Q: A tyrosine, with its aromatic ring and polar tip, stands out in the mostly helical site on UPF0122 protein BM613_09180 from Sulfoacidibacillus.

The target sequence is: MNAPWNTLETHLLFDYYGALLTERQQKVLAMRLFDDLSLTEVAQELEITRQAVHDLFHRTVEQLKDYEQKLGLIAADRRRKKILDELIERLRKEFSVTEEILEALRDVMQG

The starting minibinder, 80 residues long, is: MDEDELEEEFRERYDRKMERFERLFEEEREKSTNEEAYYEFERLAEEIFRLLRNEGLFRFFKFRFRSRIYRRMRRKKRSD

Predicted starting complex, target first:
């Protein structure tokens, strides 16, 4: 919460839609998100101004938000996970499944 | 290891985990002798299965993207 939603939400947006971005956009976001580089450090790497990095990053994030507004994949994923959690809880309560099954399920979900 | 090999390895690992879960789930299903409970278990199992397959697809695409970005950044760093 205290971190801006844009930090966590930006990671999610990049995970789902980053492949639709240009290589330059991908690089800027990856340096900011994965390497935790400042705008100044990114600017040095790309040999452009700090303001140009700021503008590119902002436009790219807005583009990612537009993808989610139109495609809704993150929202759909959240709905699917809520339903899955509910069904799993029913399975645990109604059918007394073994711990081995629950372990296997956790292993699949952890990826 | 190149991107194609990493993607194949990820898919194979995920498939093996799913196959193990599917087998254990099927074995538990076969223990039921109550027809009404069996039917409800089947419906629940089918829905869980469907949702897990969709989760796997999202995880695979996210893994694939992150792997490609990470490799691209490593190549750049080495060339600097």
């Amino acid at each position: 919460m205290n971190a801006p939603w844009n930090t966590l939400e930006t990671h999610l947006l990049f995970d789902y839609y980053g492949a639709l971005l240009t290589e330059r956009q991908q690089k800027v976001l990856a340096m900011r998100l994965f390497d935790d580089l400042s705008l100044t450090e990114v600017a040095q790497e790309l040999e452009i101004t700090r303001q140009a990095v700021h503008d590119l990053f902002h436009r790219t994030v807005e583009q990612l938000k537009d993808y989610e507004q139109k495609l809704g994949l993150i929202a759909a994923d959240r709905r699917r996970k809520k339903i899955l959690d509910e069904l799993i809880e029913r399975l645990r309560k109604e059918f007394s499944v073994t711990e081995e099954i629950l372990e296997a399920l956790r292993d699949v979900m952890q990826g | 290891m190149d991107e194609d090999e990493l993607e194949e390895e990820f898919r194979e690992r995920y498939d093996r985990k799913m196959e193990r879960f599917e087998r254990l789930f099927e074995e538990e299903r076969e223990k039921s002798t109550n027809e009404e409970a069996y039917y409800e278990f089947e419906r629940l199992a089918e829905e869980i299965f469907r949702l897990l397959r969709n989760e796997g697809l999202f995880r695979f695409f996210k893994f694939r993207f992150r792997s490609r970005i990470y490799r691209r950044m490593r190549r750049k760093k080495r060339s600097d």

How are its variants judged?

A: Each is compared with the template, the best design so far. All structures and binding outcomes here come from computation, not measurement.

Q: What does L24M/F65Y/M73I do?

A: Binder Leu24 lies in helix 1, Phe65 and Met73 in helix 2, and their partners are unknown because the starting design has no reliable placement. Predicted affinity falls. The variant cannot be placed either, so contacts offer no explanation.

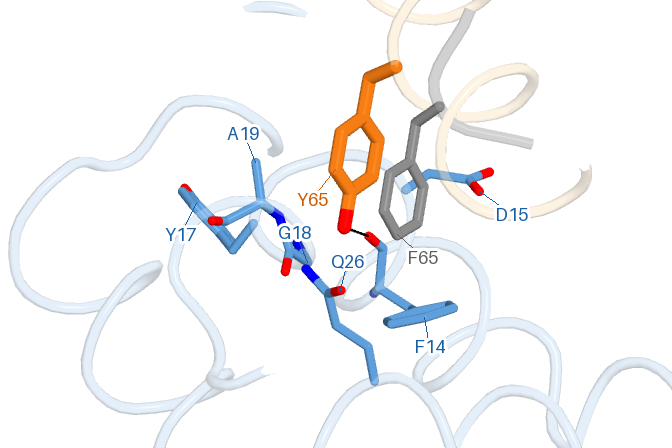
F65Y is shown near target Phe14, Gly18 and Ala19, with the old side chain gray, the new orange and target residues blue. Only one of the repeated predictions is pictured each time, with dashes for its possible hydrogen bonds; the text counts only contacts that most of the models share.

Q: And K17Y/L52I/E55L?

A: These binder positions, 17 in helix 1 and the others in helix 2, also lack known partners. The prediction is about level, the placement remains uncertain, and the template stays.

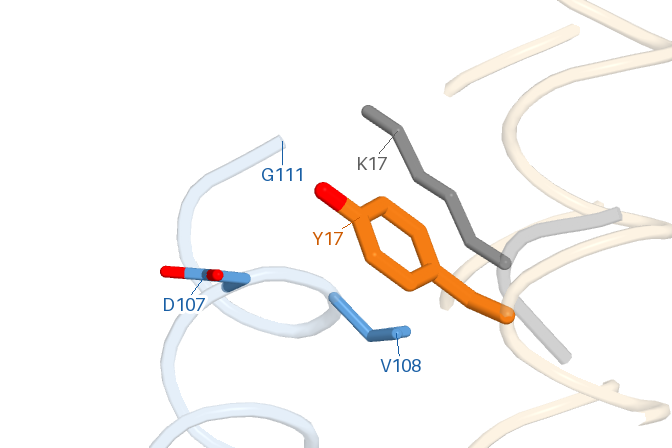
K17Y is shown beside target Asp107, Val108 and Gly111.

Q: What about K17L alone?

A: Binder Lys17 has no dependable contacts to go by. Leucine is predicted to impair binding, and without a trustworthy pose the reason is unclear.

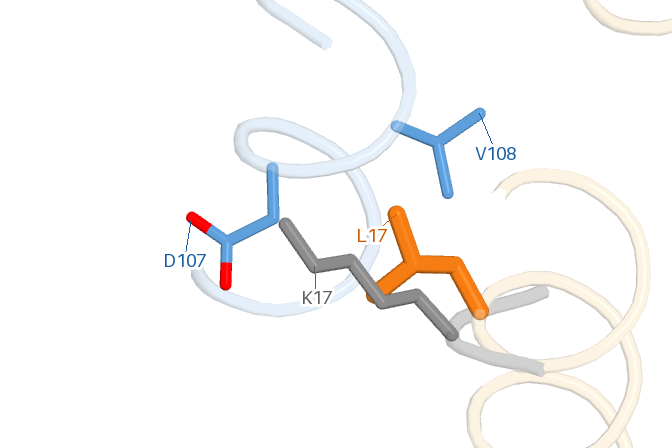
K17L appears near target Asp107 and Val108, with the old binder overlaid on the new pose.

Q: How does Y14F/L51I fare?

A: Neither binder Tyr14 in helix 1 nor Leu51 in helix 2 has an assigned partner. The variant comes out ahead in the prediction and becomes the template. A credible pose emerges, with binder Phe14 against target Val108 and binder Ile51 against target Ile83 and Leu84. Dropping a hydroxyl and moving a branch may suit these nonpolar surfaces, though neither change is isolated.

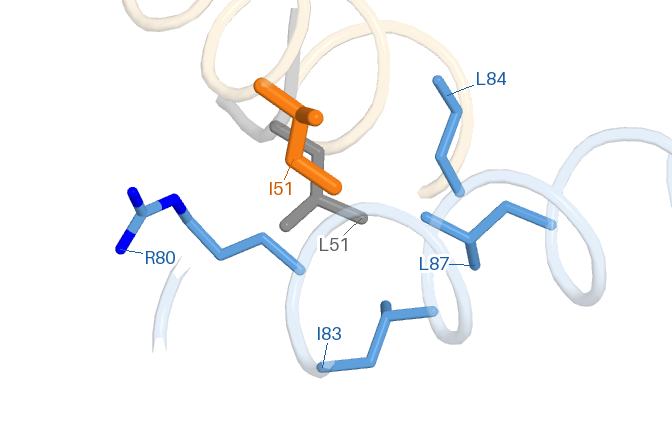
L51I is shown among target Arg80, Ile83, Leu84 and Leu87.

Q: What happens with F58I?

A: Binder Phe58, in helix 2, rests on target Tyr16. The modelled interaction gets stronger, and the change is kept. Isoleucine holds that contact, binder Lys62 now packs against and hydrogen-bonds to the same tyrosine, and binder Asn54 reaches target Arg80. The smaller side chain probably lets its neighbors settle closer.

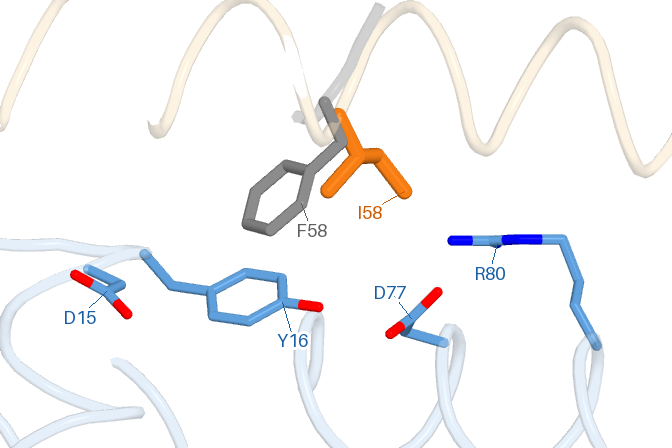
F58I is shown with target Asp15, Tyr16, Asp77 and Arg80.

Q: And F21K/E40L/E47D?

A: Binder Phe21, in helix 1, covers target Ile101, Ala104 and Leu105. In binder helix 2, Glu40 grazes target Phe95 and Glu47 meets target Leu87. Predicted affinity falls sharply, and no reliable pose survives. A lysine charge on a hydrophobic patch is the likeliest cause, but the other changes may contribute.

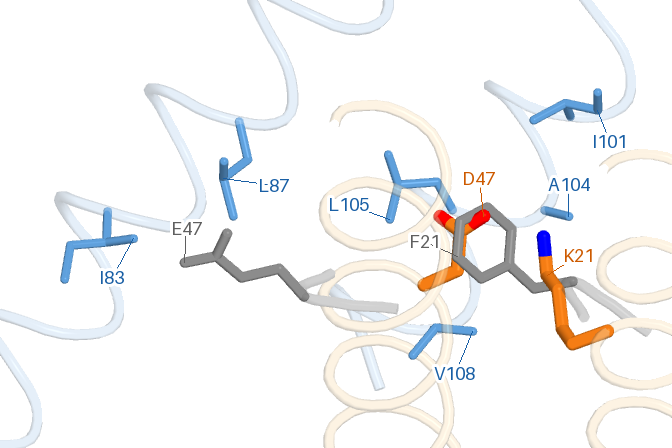
F21K/E47D is overlaid on the earlier pose, near target Leu87, Ile101, Ala104 and Leu105.

Q: What about F25L/E28I/I58K?

A: Binder Phe25 and Glu28 share target Ile101, the former also touching target Leu91, while binder Ile58 meets target Tyr16. The predicted effect is strongly negative. The binder again loses its defined placement, perhaps because one hydrophobic contact shrinks while another acquires a charge.

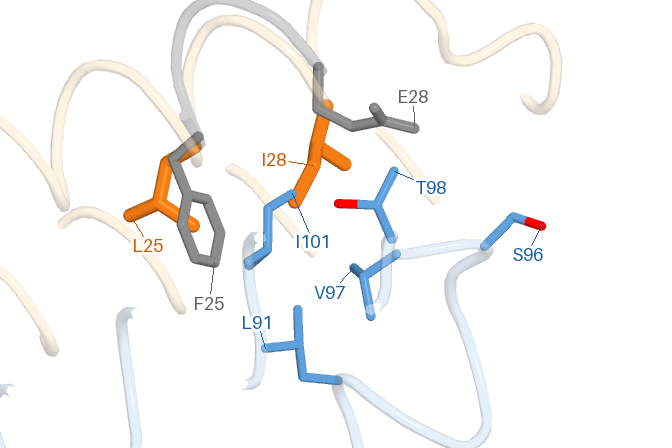
F25L/E28I is overlaid on the earlier pose, near target Leu91, Val97 and Ile101.

Q: What does L44T/F65H do?

A: Binder Leu44, in helix 2, nestles among target Leu87, Arg90, Leu91 and Phe95, and binder Phe65 covers target Phe14, Gly18 and Ala19. The modelled interaction gets much weaker. Threonine keeps only the leucines, while histidine hydrogen-bonds to the backbone of target Phe14 and Ala19. Those bonds apparently cannot repay the lost hydrophobic packing.

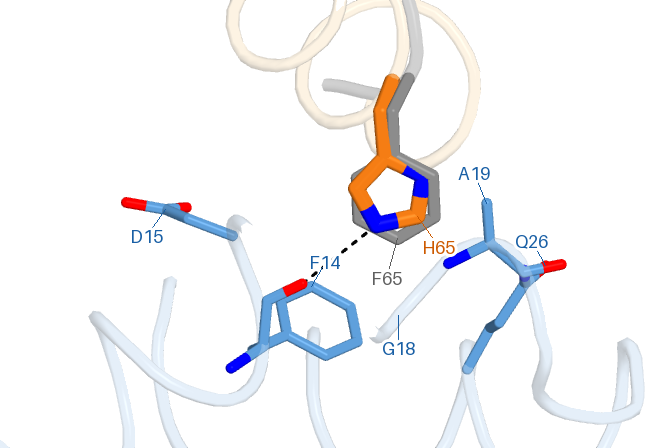
F65H is shown against target Phe14, Gly18 and Ala19.

Q: And E22M?

A: Binder Glu22, in helix 1, makes no lasting target contact. The variant comes out far behind in the prediction. Methionine finds no partner either, yet binder Glu55 loses its salt bridge to target Lys81, and binder Arg59 its packing against target Met109. Local contacts do not explain this.

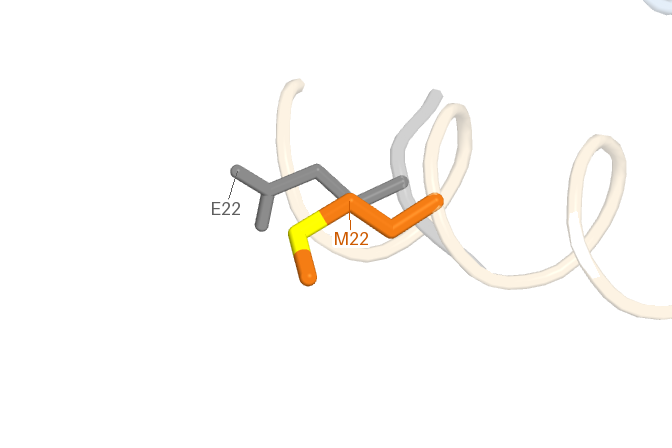
E22M is shown with no target residue close enough to draw.

Q: How about E55D/R66L/Y70M?

A: Along binder helix 2, Glu55 pairs with target Lys81, Arg66 pairs with target Asp15, and both Arg66 and Tyr70 touch target Phe34. Predicted affinity hardly moves, so the template stands. Aspartate keeps its salt bridge, leucine and methionine both touch target Phe34, and leucine adds target Phe14. New packing may offset the lost arginine pairing.

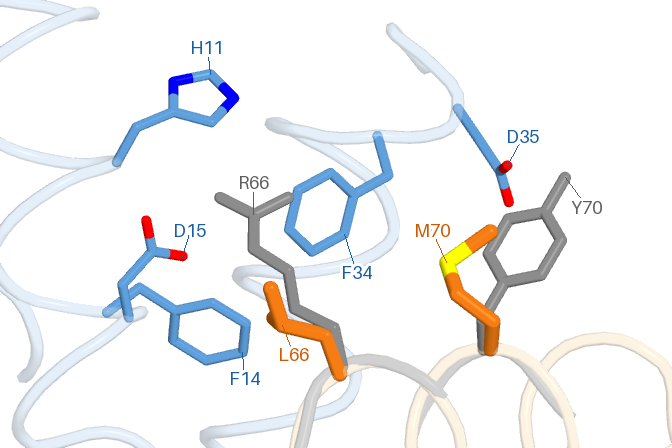
R66L/Y70M is shown near target Phe14, Asp15 and Phe34.

Q: What comes of F41D/K77D?

A: In binder helix 2, Phe41 lies against target Leu91, Phe95 and Val97, while binder Lys77 brushes target Asp35. The pair is predicted to impair binding. Binder Asp41 retains only target Phe95, position 77 has no stable partner, and binder Leu44 loses target Leu87 and Arg90. Replacing a ring with a charge probably loosens this hydrophobic cluster.

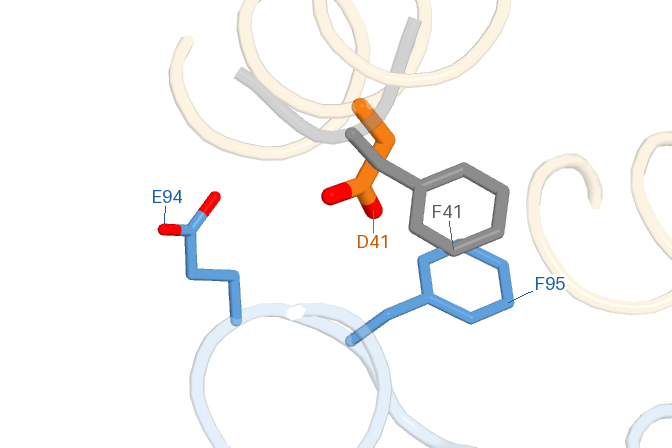
F41D appears near target Glu94 and Phe95, with the old binder overlaid on the new pose.

Q: And K17R/F25W/A37F?

A: Binder Lys17 forms a salt bridge with target Asp107, leans on target Val108 and hydrogen-bonds to the target's Gly111 backbone. Binder Phe25 spans target Leu91 and Ile101, and binder Ala37 skims target Phe95. The predicted effect is negative. Arginine trades the salt bridge for a backbone hydrogen bond, tryptophan loses target Ile101, and the new phenylalanine meets target Phe95. The bulkier set may fit less well.

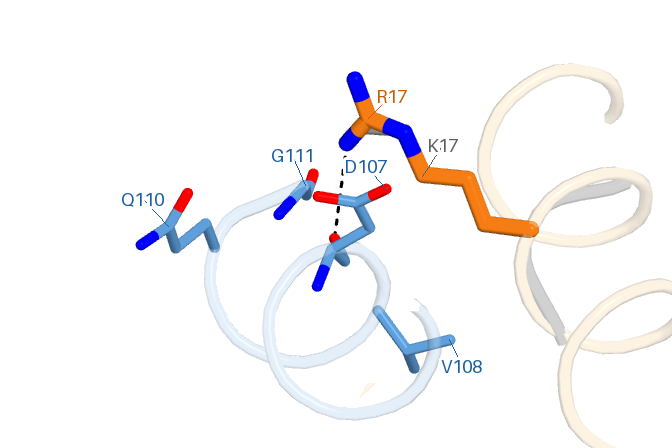
K17R is shown beside target Asp107, Val108 and Gly111.

Q: What about K17N/E55R?

A: Binder Lys17 pairs with target Asp107, and binder Glu55 sits between target Lys81 and the like-charged target Asp77. Predicted binding is essentially unchanged, and the template stays. Asparagine hydrogen-bonds to the backbone of target Asp107, whose charge binder Arg20 now pairs with, and binder Arg55 bridges to target Asp77. These polar pairings seem exchangeable.

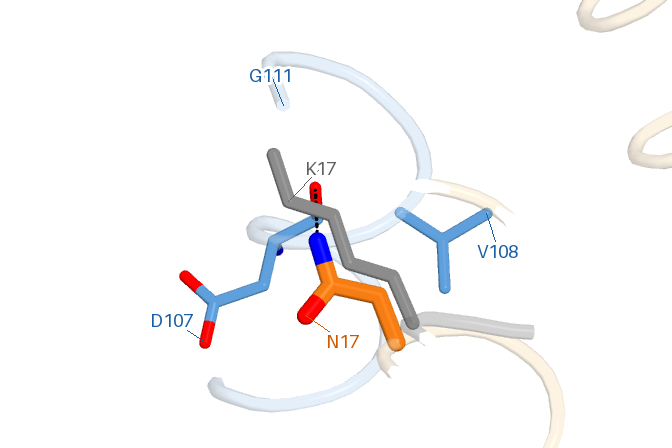
K17N is shown with target Asp107, Val108 and Gly111.

Q: How does K17D/E28Y/R72L fare?

A: Binder Lys17 bridges to target Asp107, binder Glu28 touches target Ile101, and binder Arg72 hydrogen-bonds to target Gln26. Predicted affinity falls steeply. Aspartate keeps only target Val108, tyrosine adds target Phe95 and Val97, and leucine swaps the hydrogen bond for packing against target Glu23 and Lys27. Repulsion from target Asp107 may contribute, as may binder Phe21 slipping off target Ile101.

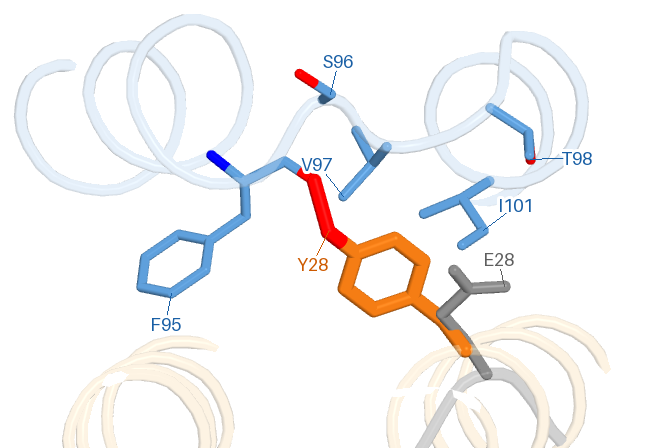
E28Y is shown near target Phe95, Val97 and Ile101.

Q: And K17R/L52Q?

A: Binder Lys17 engages the target's C-terminal end, and binder Leu52 fits against target Leu84, Leu105 and Val108. The modelled interaction gets far weaker. The pose shifts, glutamine hydrogen-bonds to target Arg80 and the Met109 backbone, and binder Leu44 loses much of its packing. Arginine again lacks the salt bridge, but a polar amide abandoning the hydrophobic patch is plausibly the larger problem.

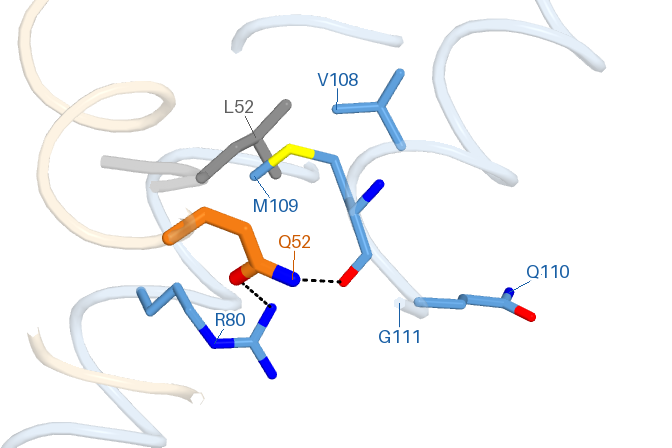
L52Q appears near target Arg80 and Met109, with the old binder overlaid on the new pose.

Q: What does F21Y/L44I/Y70L do?

A: Binder Phe21 covers target Ile101, Ala104 and Leu105, binder Leu44 sits in the cluster around target Leu91, and binder Tyr70 touches target Phe34. The predicted effect is neutral, and nothing is carried forward. Tyrosine keeps only target Leu105, isoleucine loses target Phe95, and leucine holds target Phe34. Staying largely hydrophobic may make those losses tolerable.

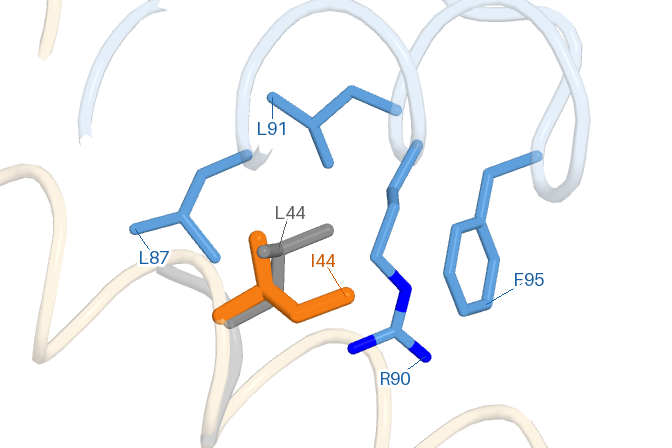
L44I is shown among target Leu87, Arg90, Leu91 and Phe95.

Q: And F21L/E47A/N54I?

A: Binder Phe21 occupies that same patch, binder Glu47 touches target Leu87, and binder Asn54 meets target Arg80. Predicted affinity rises greatly, making this the template. Leucine keeps target Ala104 and Leu105, alanine just grazes target Leu87, and isoleucine lies against target Arg80. Binder Phe25 gains target Leu105 and binder Glu28 gains target Val97, although binder Glu55 loses its bridge to target Lys81. Smaller or less polar side chains may let the helices seat better, but no single change can be credited.

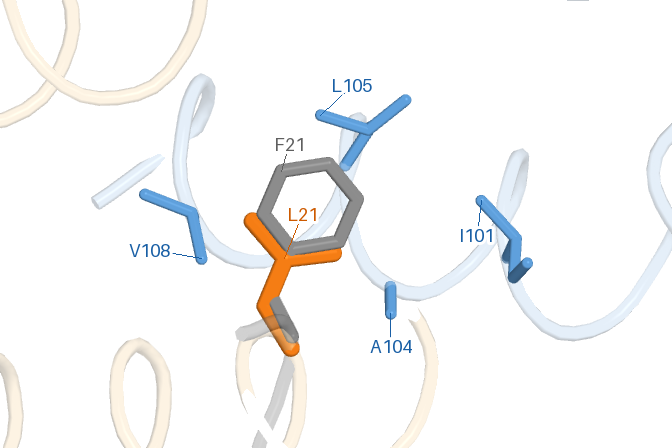
F21L is shown against target Ile101, Ala104, Leu105 and Val108.

Q: Which design is best overall?

A: The one carrying Y14F/F21L/E47A/L51I/N54I/F58I, which comes out far ahead of the start in the prediction and has a confidently modelled interface.

Its sequence is: MDEDELEEEFRERFDRKMERLERLFEEEREKSTNEEAYYEFERLAEAIFRILRIEGLIRFFKFRFRSRIYRRMRRKKRSD

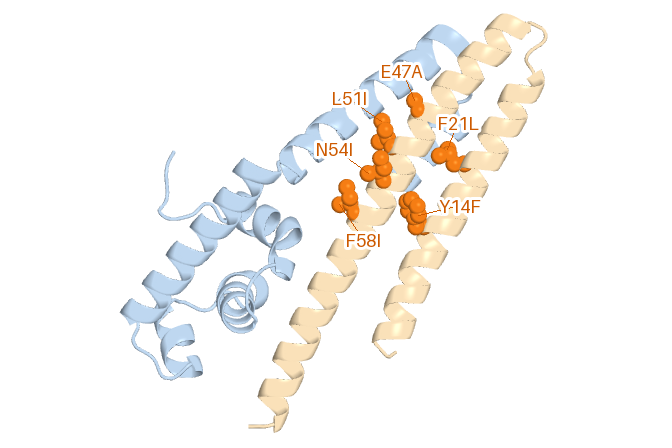
The whole final complex is shown with the target pale blue, the binder pale orange and side chains that differ from the start as orange spheres.

Q: What does this target want from a binder?

A: The predictions favor a hydrophobic face across both binder helices. Binder Phe14, Leu21 and Phe25 cover the target from Ile101 to Val108, while binder Phe41, Leu44, Ile48, Ile51, Leu52 and Ile54 follow the target from Arg80 to Phe95. Binder Ile58 and Phe65 take the surface around target Tyr16. Moderate aliphatic size is favored at binder position 58, and at 21 in combination with alanine at 47 and isoleucine at 54.

Around that face, binder Lys17, Glu55, Lys62 and Arg66 make polar links to target Asp107, Arg80, Tyr16 and Asp15 respectively, with some room for alternatives at 17, 55 and 66. Although mostly drawn from combined changes, the predictions argue against charged or polar replacements such as lysine at binder positions 21 or 58, aspartate at 17 or 41, threonine at 44, glutamine at 52 and histidine at 65. They also favor keeping binder Glu22, even though it has no steady partner on the target.